The target was the peptidase S24/S26A/S26B/S26C domain-containing protein: MKLDNFTFSELVAARVAELGGKVSVIEKQHGLKPDAIRNVIRSPEGAGPTLTRAKEICEALELDFYIGAKRPPEPSMPRSSHEKVQLLSDFAFVERFDVSLSAGPGANGDNARKLSPVSFRRDWLSEKGLLPDKCVVCSVGGNSMEPLLFEGDLVLLDRRQADLRDGQIYGVVDIEGDTRIKRIELIENGLLLRSENPDCPTELRQGEDANRVRIIGSLAWSGHSHDARKQKPRPAKHSRPMFKHNWI

The starting binder was this nanobody, numbered sequentially along its chain: QVQLVESGGGLVQAGGSLRLSCAASGRISINYEIGWFRQAQGKEREFVATIDWGNGFTYYTNSVKGRFTISRDDATNTVYLQMNSLKPEDTAIYYCAASDIFALGGGYESFDGAYWGQGTQVTVSS

Backbone model:
């Protein structure tokens, strides 16, 4: 590609569009003269900026400015916006909700429970038979699903379930509006919401209460975060005796 | 923003049938639940039938199970309520409503933040 003022003008214009915001604000924030960037964009046919000015503009826009020997292409890192788009296409984003908040709209009418999405590789989702736009991610609250799920675990719920399967684990919105992760058993005229933790009671939903339980989706995957710096040493179940004077 | 327009209400004799339609305009998320509520004179508004937009799962109040069928048409963003074997007790204003399932709270009386239609009258004569 021939580098000239026209090409530089196009690169600068594209970078400003990527960053968003007003050109005059960027110029002021980085100590550039007024219209330094704007003149480059408006005058692609002109003589262009001085070398020093071009360097200052690139620094303000977070662009590389390189004069040197020709570089070989690097196979491990994307070098263009097309290559970056190809890399991002390997991932899908799944909506995530904070189910610890009270139900209802947010202050501005937005869903107050909605959080930043979680990314998954598309090939992994495909291998599991999952569609990213038909899944959601939630966090586990409480201990009712121990030892299978612990508080703070992420769960990936598959929303495509049209029919409940007896004995499977689902996310639900329960009759009080709280979101829960439970094993569901189907019974005549109702549902049992079973905890995996034996210390937590099975809950019955019958009649109109059963009609108010909403199925979010089936449990497809869970993730547990470990912090080795905070893990307690495992208690010894078969500690050696304090007297270590015998041999076999 | 979701806008909902009901149609299909009217007068029918007991044992008859009606089909209500609810045309939804705007973007409908896979996390939406859309369906029907009704309010008879002097009574509180009650849940009738809803459909989950993402998975197609349907929910019915017990008094209408086996008589009413909710369905959807994804191509037209329309929800239907087929009402068969109508009874005088089914007489009410029928409202279409839509809400995000994560925004639902404590049952249907807490349907704040839902989008509601204007309602359509269904009258079942004996």
């Amino acid at each position: 590609m021939k580098l000239d003022n026209f090409t530089f003008s196009e690169l600068v214009a594209a970078r400003v569009a990527e960053l968003g915001g007003k050109v005059s604000v960027i110029e002021k924030q980085h100590g550039l003269k007024p219209d330094a960037i704007r003149n480059v964009i408006r005058s692609p046919e002109g003589a262009g900026p001085t070398l020093t000015r071009a360097k200052e503009i690139c620094e303000a826009l977070e662009l590389d400015f390189y004069i040197g020997a020709k570089r070989p292409p690097e196979p491990s890192m994307p070098r263009s916006s097309h290559e970056k788009v190809q890399l991002l296409s390997d991932f899908a984003f799944v909506e995530r909700f904070d189910v610890s908040l009270s139900a209802g709209p947010g202050a501005n009418g937005d869903n107050a429970r909605k959080l930043s999405p979680v990314s998954f590789r598309r090939d992994w989702l495909s291998e599991k038979g999952l569609l990213p736009d038909k899944c959601v991610v939630c966090s586990v609250g409480g201990n009712s699903m121990e030892p299978l799920l612990f508080e703070g675990d992420l769960v990936l719920l598959d929303r495509r379930q049209a029919d409940l399967r007896d004995g499977q684990i689902y996310g639900v919105v329960d009759i009080e509006g709280d979101t829960r992760i439970k094993r569901i058993e189907l019974i005549e005229n109702g549902l049992l919401l079973r905890s995996e933790n034996p210390d937590c009671p099975t809950e019955l939903r019958q009649g109109e209460d059963a009609n108010r339980v909403r199925i979010i989706g089936s449990l497809a995957w869970s993730g547990h975060s470990h912090d080795a710096r905070k893990q307690k040493p495992r208690p010894a179940k078969h500690s050696r005796p304090m007297f270590k004077h015998n041999w076999i | 923003q979701v806008q909902l327009v009901e149609s299909g209400g009217g007068l029918v004799q007991a044992g008859g049938s009606l089909r209500l339609s609810c045309a939804a305009s705007g973007r409908i998320s896979i996390n939406y639940e859309i369906g029907w509520f009704r309010q008879a004179q002097g009574k509180e508004r009650e849940f009738v039938a809803t459909i989950d937009w993402g998975n197609g799962f349907t929910y019915y109040t017990n008094s209408v199970k086996g008589r009413f069928t909710i369905s959807r048409d994804d191509a037209t963003n329309t929800v239907y309520l087929q009402m068969n074997s109508l009874k005088p007790e089914d007489t009410a204003i029928y409202y279409c409503a839509a809400s995000d399932i994560f925004a639902l709270g404590g049952g249907y009386e807490s349907f704040d933040g839902a989008y509601w239609g204007q309602g359509t009258q269904v009258t079942v004569s004996s």

All structures and binding outcomes here are predictions, with no experimental measurements behind them.

## Variant 1: positions 50 and 113

Predicted affinity after T to G at position 50 and G to N at position 113 stood above that of the starting nanobody. In the binder's CDR2 loop, position 50 gave up a hydrogen bond to target R214, while in CDR3 the new N113 brushed target A107, N108 and N111. Binder F57 also gained contact with target D163. These changes did not clearly explain the gain. Both substitutions were carried forward into the parent sequence, the best design so far.

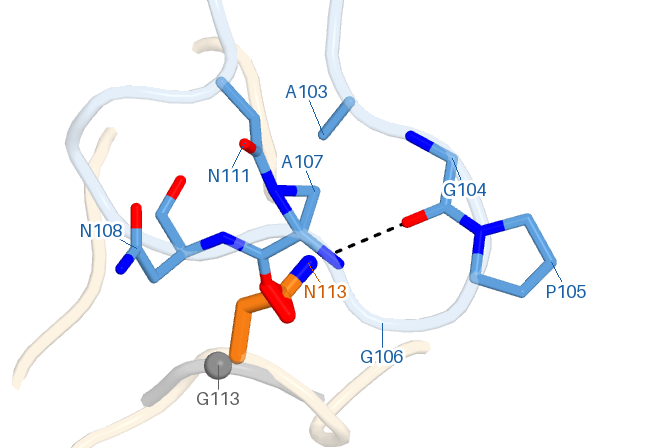
G to N at position 113 near target A107, N108 and N111, with the old side chain gray, the new one orange and target residues blue. Throughout, dashed lines are the polar contacts of just the one model drawn; only those that persist from model to model count as bonds in the text.

## Variant 2: positions 109 and 113

Following E to G at position 109 and N to G at position 113, predicted binding was reduced. Binder E109 had grazed target R212, and glycine lost that contact, while position 113 kept only a faint touch on target N111. Removing a negative charge near arginine may have contributed. The parent sequence stayed.

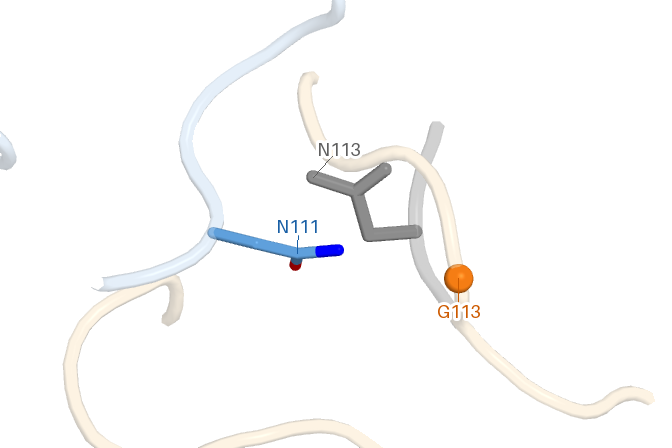
N to G at position 113 beside target N111, with the old binder laid onto the new pose.

## Variant 3: positions 52 and 113

With D to N at position 52 and N to G at position 113, the modelled interaction lost considerable strength. The salt bridge from binder D52 in CDR2 to target R159 became a hydrogen bond, and position 113 lost its light contacts. The previous variant shared G113 and suffered less, suggesting that the charge on D52 mattered.

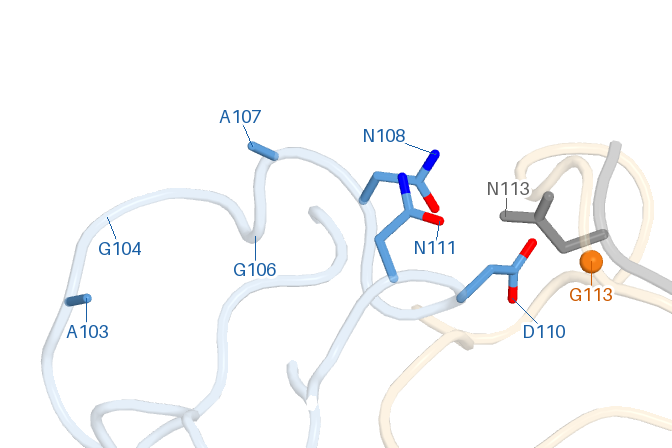
N to G at position 113 near target A107, N108 and N111.

## Variant 4: positions 57 and 106

Computed affinity after F to I at position 57 and G to D at position 106 stood about level with that of the parent sequence, which was kept. Binder F57 had covered target Q161 through L164 and I215, whereas the smaller isoleucine reached only I215. Binder position 106 lost backbone hydrogen bonding to target D174 and I175. New contacts, including a hydrogen bond from binder F102's backbone to target R113, may have compensated.

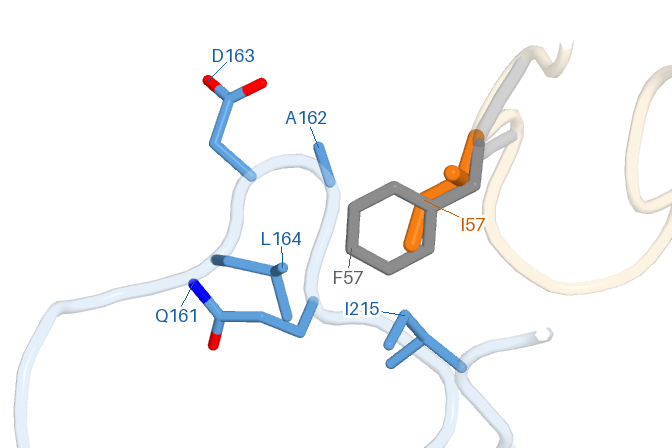
F to I at position 57 beside target Q161 through L164 and I215.

## Variant 5: positions 59 and 113

Following Y to I at position 59 and N to H at position 113, predicted binding was sharply reduced. Binder Y59 in CDR2 had rested against target R214 and hydrogen-bonded to the backbone of target I215. Isoleucine still packed there but, having no hydroxyl, lost the bond, a plausible cause of the drop. Binder H113 made no stable contact.

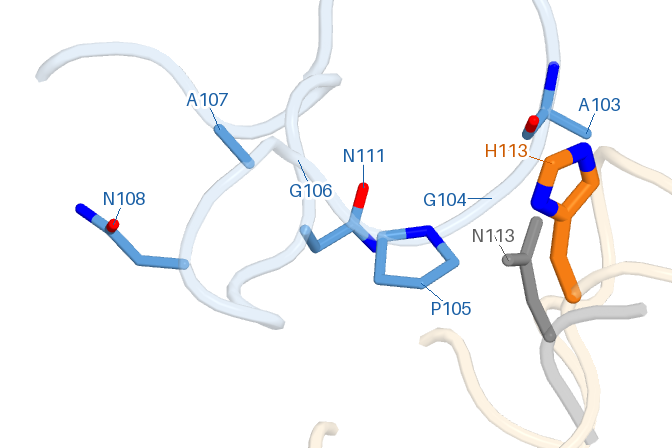
N to H at position 113 near target A107, N108 and N111.

## Variant 6: positions 55 and 57

With N to H at position 55 and F to R at position 57, the modelled interaction gained strength over the parent sequence. Binder H55 kept asparagine's contacts with target R160 and I215, adding packing against target R159 and Q161 and a backbone hydrogen bond to R159. Binder R57 retained phenylalanine's packing against target A162, L164 and I215 and added a hydrogen bond to A162's backbone. This target loop seemed to suit side chains that both pack and hydrogen-bond, though neither substitution was tested alone. Both joined the parent sequence.

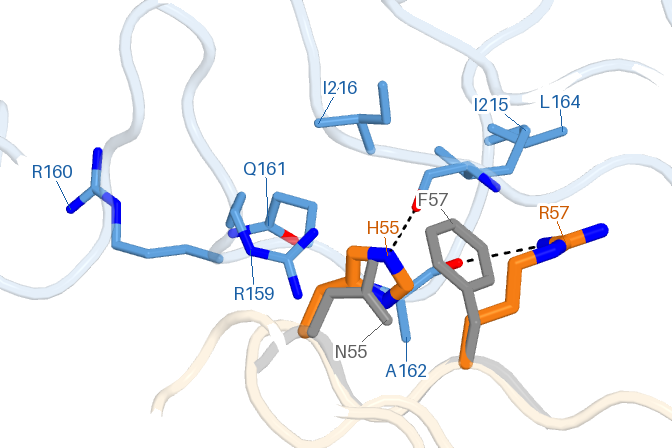
N to H at position 55 and F to R at position 57 beside target R159 through A162, L164 and I215.

## Variant 7: positions 59 and 100

Predicted affinity after Y to L at position 59 and D to H at position 100 stood far below that of the new parent sequence. The variant could not be placed reliably, so its contacts were unknown. The substitutions put at risk the hydrogen bonds from binder Y59 to target I215 and from binder D100, in CDR3, to target N111.

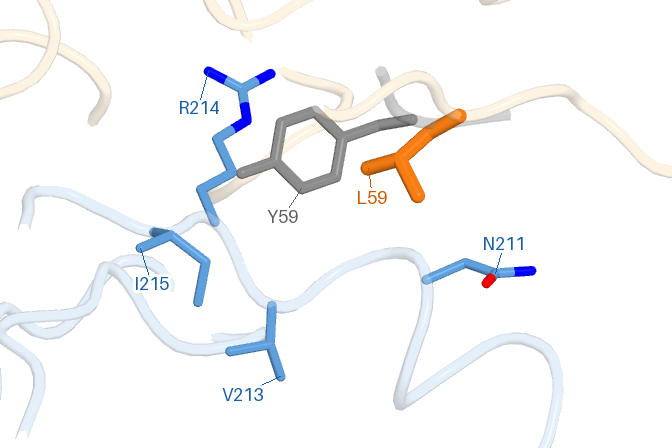
Y to L at position 59 near target R214 and I215.

## Variant 8: positions 100 and 107

Following D to L at position 100 and G to W at position 107, computed binding fell steeply, and no dependable complex emerged. Leucine's side chain could not reproduce binder D100's hydrogen bond to target N111. Tryptophan may also have been too bulky where binder G107 had skimmed target I175.

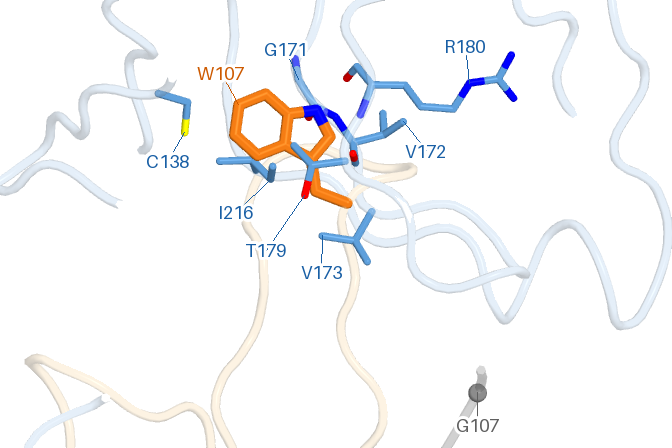
G to W at position 107 near target V173, T179 and I216, laid onto the parent's pose.

## Variant 9: positions 52 and 105

With D to N at position 52 and G to E at position 105, the predicted interaction became much weaker. Binder E105 gained packing and a hydrogen bond with target A103, where glycine had only brushed target G177. Binder N52, however, hardly reached target R159. As in variant 3, the missing salt bridge was the likely cost.

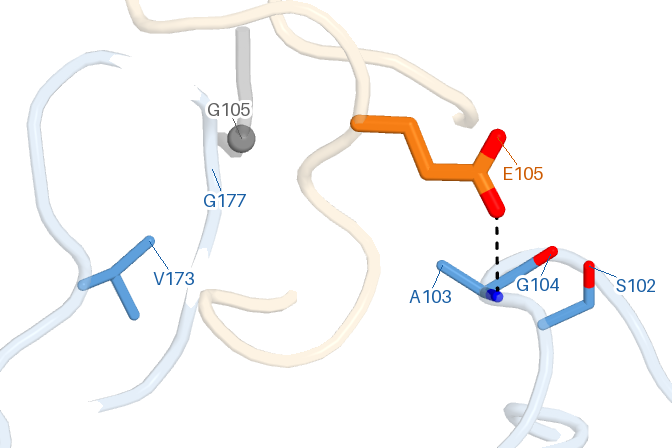
G to E at position 105 near target A103 and G177.

## Variant 10: positions 59 and 104

Modelled affinity after Y to H at position 59 and L to I at position 104 stood far below that of the parent sequence. The shorter histidine hydrogen-bonded to the target backbone at N211 instead of I215, and binder N62 lost its backbone bond to target E208. In CDR3, isoleucine only grazed target R214, against which leucine had packed. Either substitution could have been responsible.

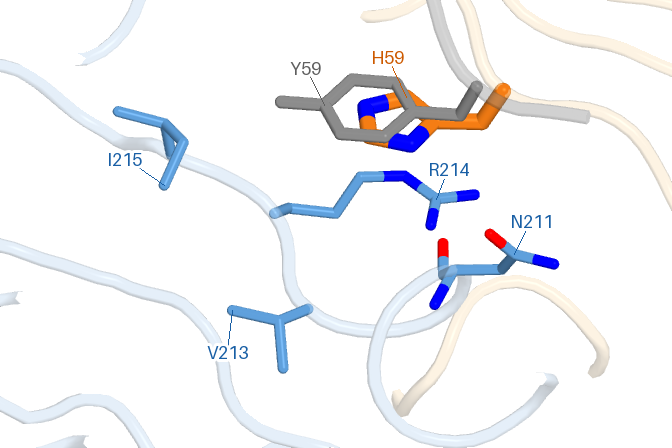
Y to H at position 59 beside target N211, R214 and I215.

## Variant 11: positions 59 and 113

Following Y to D at position 59 and N to D at position 113, predicted binding was greatly reduced. Binder D59 formed a salt bridge with target R214, apparently a poor trade for tyrosine's packing and its bond to target I215. Binder position 113 lost its slight contacts, and binder N31 lost its hydrogen bonds to target E95 and R159.

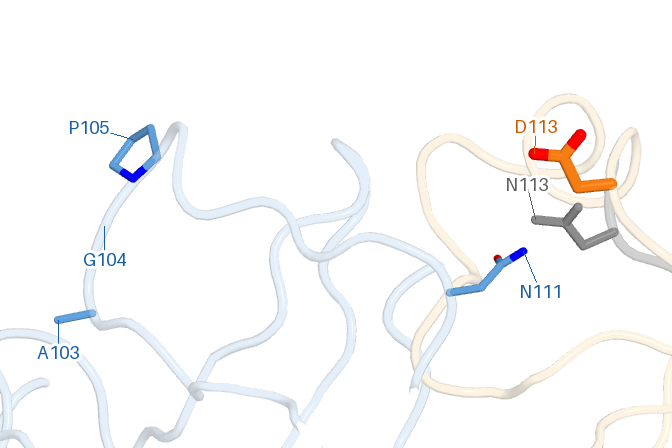
N to D at position 113 near target G104, P105 and N111.

## Variant 12: positions 55 and 102

With H to E at position 55 and F to D at position 102, the computed interaction lost much of its strength, leaving no trustworthy binding geometry. Binder F102 in CDR3 had sat against target F97, V99, C138 and I216, a hydrophobic patch unlikely to welcome a charge. Replacing binder H55 may also have disturbed packing along target R159 through Q161.

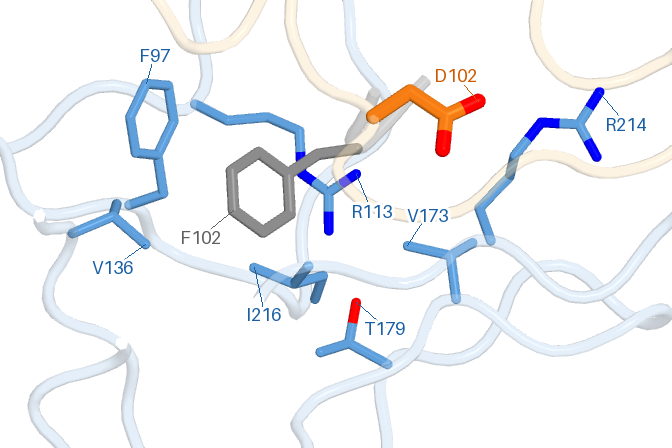
F to D at position 102 near target F97, V136 and I216, laid onto the parent's pose.

## Variant 13: positions 101 and 105

Expected affinity after I to Y at position 101 and G to V at position 105 stood far below that of the parent sequence. Binder I101 had packed against target I216, with binder G105 lightly touching target G177. Larger residues may have crowded or reshaped CDR3, but the variant's placement was too uncertain to tell.

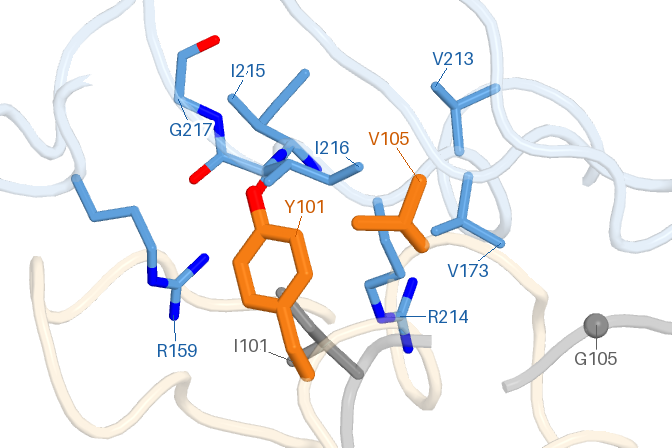
I to Y at position 101 and G to V at position 105 near target V173, R214 and I216, laid onto the parent's pose.

## Variant 14: positions 33 and 102

Following E to W at position 33 and F to D at position 102, predicted binding dropped heavily, with no reliable arrangement of the complex. Tryptophan could not replace the salt bridge from binder E33 in CDR1 to target R214, and aspartate again removed the ring facing the target's hydrophobic patch. The two effects could not be separated.

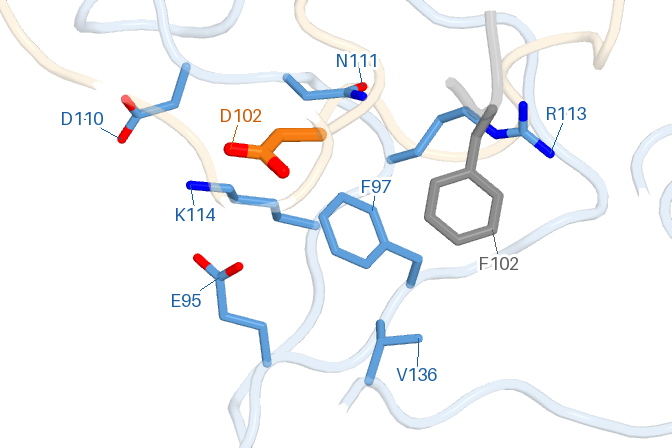
F to D at position 102 near target F97, R113 and V136, laid onto the parent's pose.

## Variant 15: positions 59 and 109

With Y to W at position 59 and E to P at position 109, the modelled interaction weakened greatly. Binder W59 packed against target N211 and R214 but lacked the bond to target I215. Proline removed the salt bridge that binder E109 made with target R212 in this parent, and binder T61 and N62 lost contact with target E208. Any of these losses may have contributed.

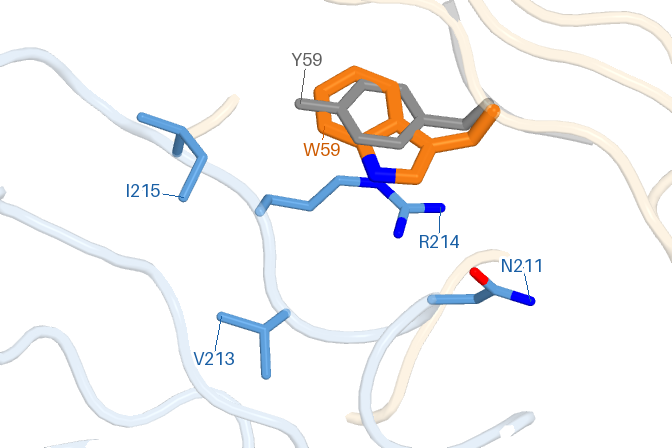
Y to W at position 59 near target N211, R214 and I215, with the old binder laid onto the new pose.

## Variant 16: positions 107 and 108

Predicted affinity after G to S at position 107 and Y to K at position 108 stood roughly level with that of the parent sequence, which was retained. Binder K108 lost tyrosine's hydrogen bond to target R214, but lay against target V173, R212 and R214 and bonded to the backbone of target D174, perhaps an even exchange. Binder position 107 shifted its faint contact from target I175 to R212.

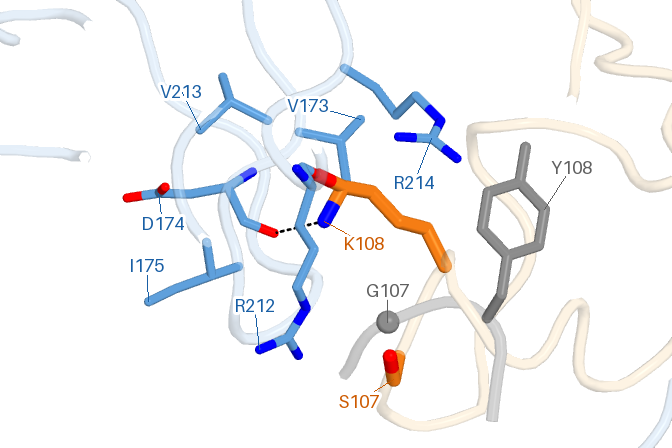
G to S at position 107 and Y to K at position 108 near target D174, R212 and R214, with the old binder laid onto the new pose.

## Variant 17: positions 52 and 101

Following D to E at position 52 and I to E at position 101, computed binding was severely reduced, and the binder's position was unresolved. Binder E52 kept its charge but may have been too long to preserve the salt bridge to target R159. Binder E101 introduced a charge where isoleucine had met the target's hydrophobic I216.

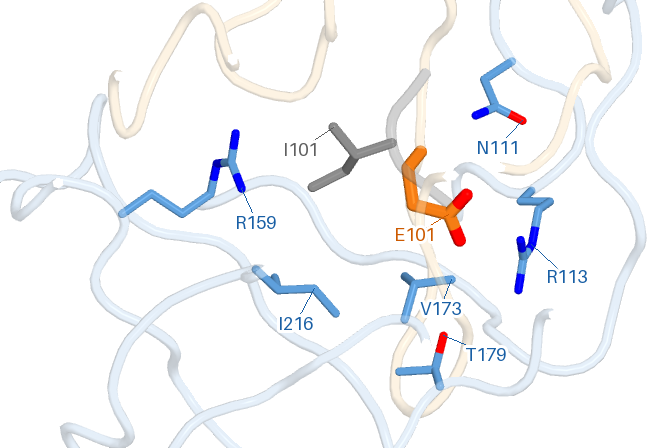
I to E at position 101 near target V173 and I216, laid onto the parent's pose.

## The resulting design

The best design was variant 6, carrying T to G at position 50, N to H at position 55, F to R at position 57 and G to N at position 113. Its predicted binding was far better than the starting nanobody's, with moderate confidence in the modelled interface.

Its sequence was: QVQLVESGGGLVQAGGSLRLSCAASGRISINYEIGWFRQAQGKEREFVAGIDWGHGRTYYTNSVKGRFTISRDDATNTVYLQMNSLKPEDTAIYYCAASDIFALGGGYESFDNAYWGQGTQVTVSS

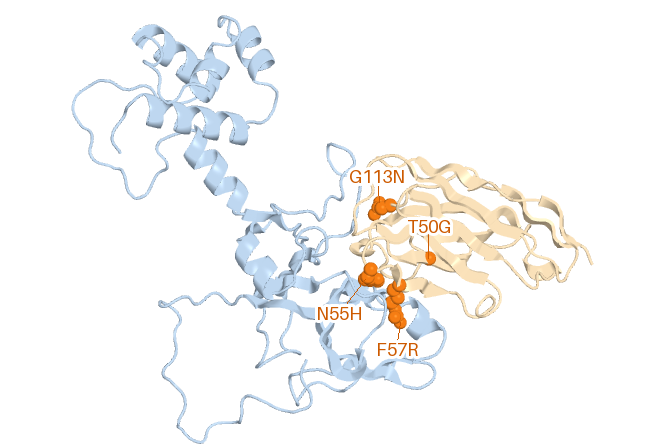
The final complex, with the target pale blue, the binder pale orange and side chains that differ from the start as orange spheres.

## What this target wants

The predictions favored acidic binder residues facing the target's arginines: D52 with R159 and, on thinner evidence, E33 with R214 and E109 with R212. They favored tyrosine at binder position 59, packing against target R214 while bonding to the backbone of target I215. Binder I101 and F102 supplied hydrophobic surface around target I216 and F97, and binder D100 hydrogen-bonded to target N111. Binder H55 and R57 together offered packing and hydrogen bonds along the target loop from R159 to L164.

Because substitutions came in pairs, individual roles remained inferences. Still, every variant that replaced binder D52, Y59, D100, I101 or F102 was predicted to bind far worse, even when the replacement was chemically similar, while binder positions 106 to 108 tolerated some polar substitutions. The predictions argued against neutralizing D52, giving up Y59's hydrogen bond, adding bulk in the middle of CDR3, or putting charge against the target's hydrophobic patch.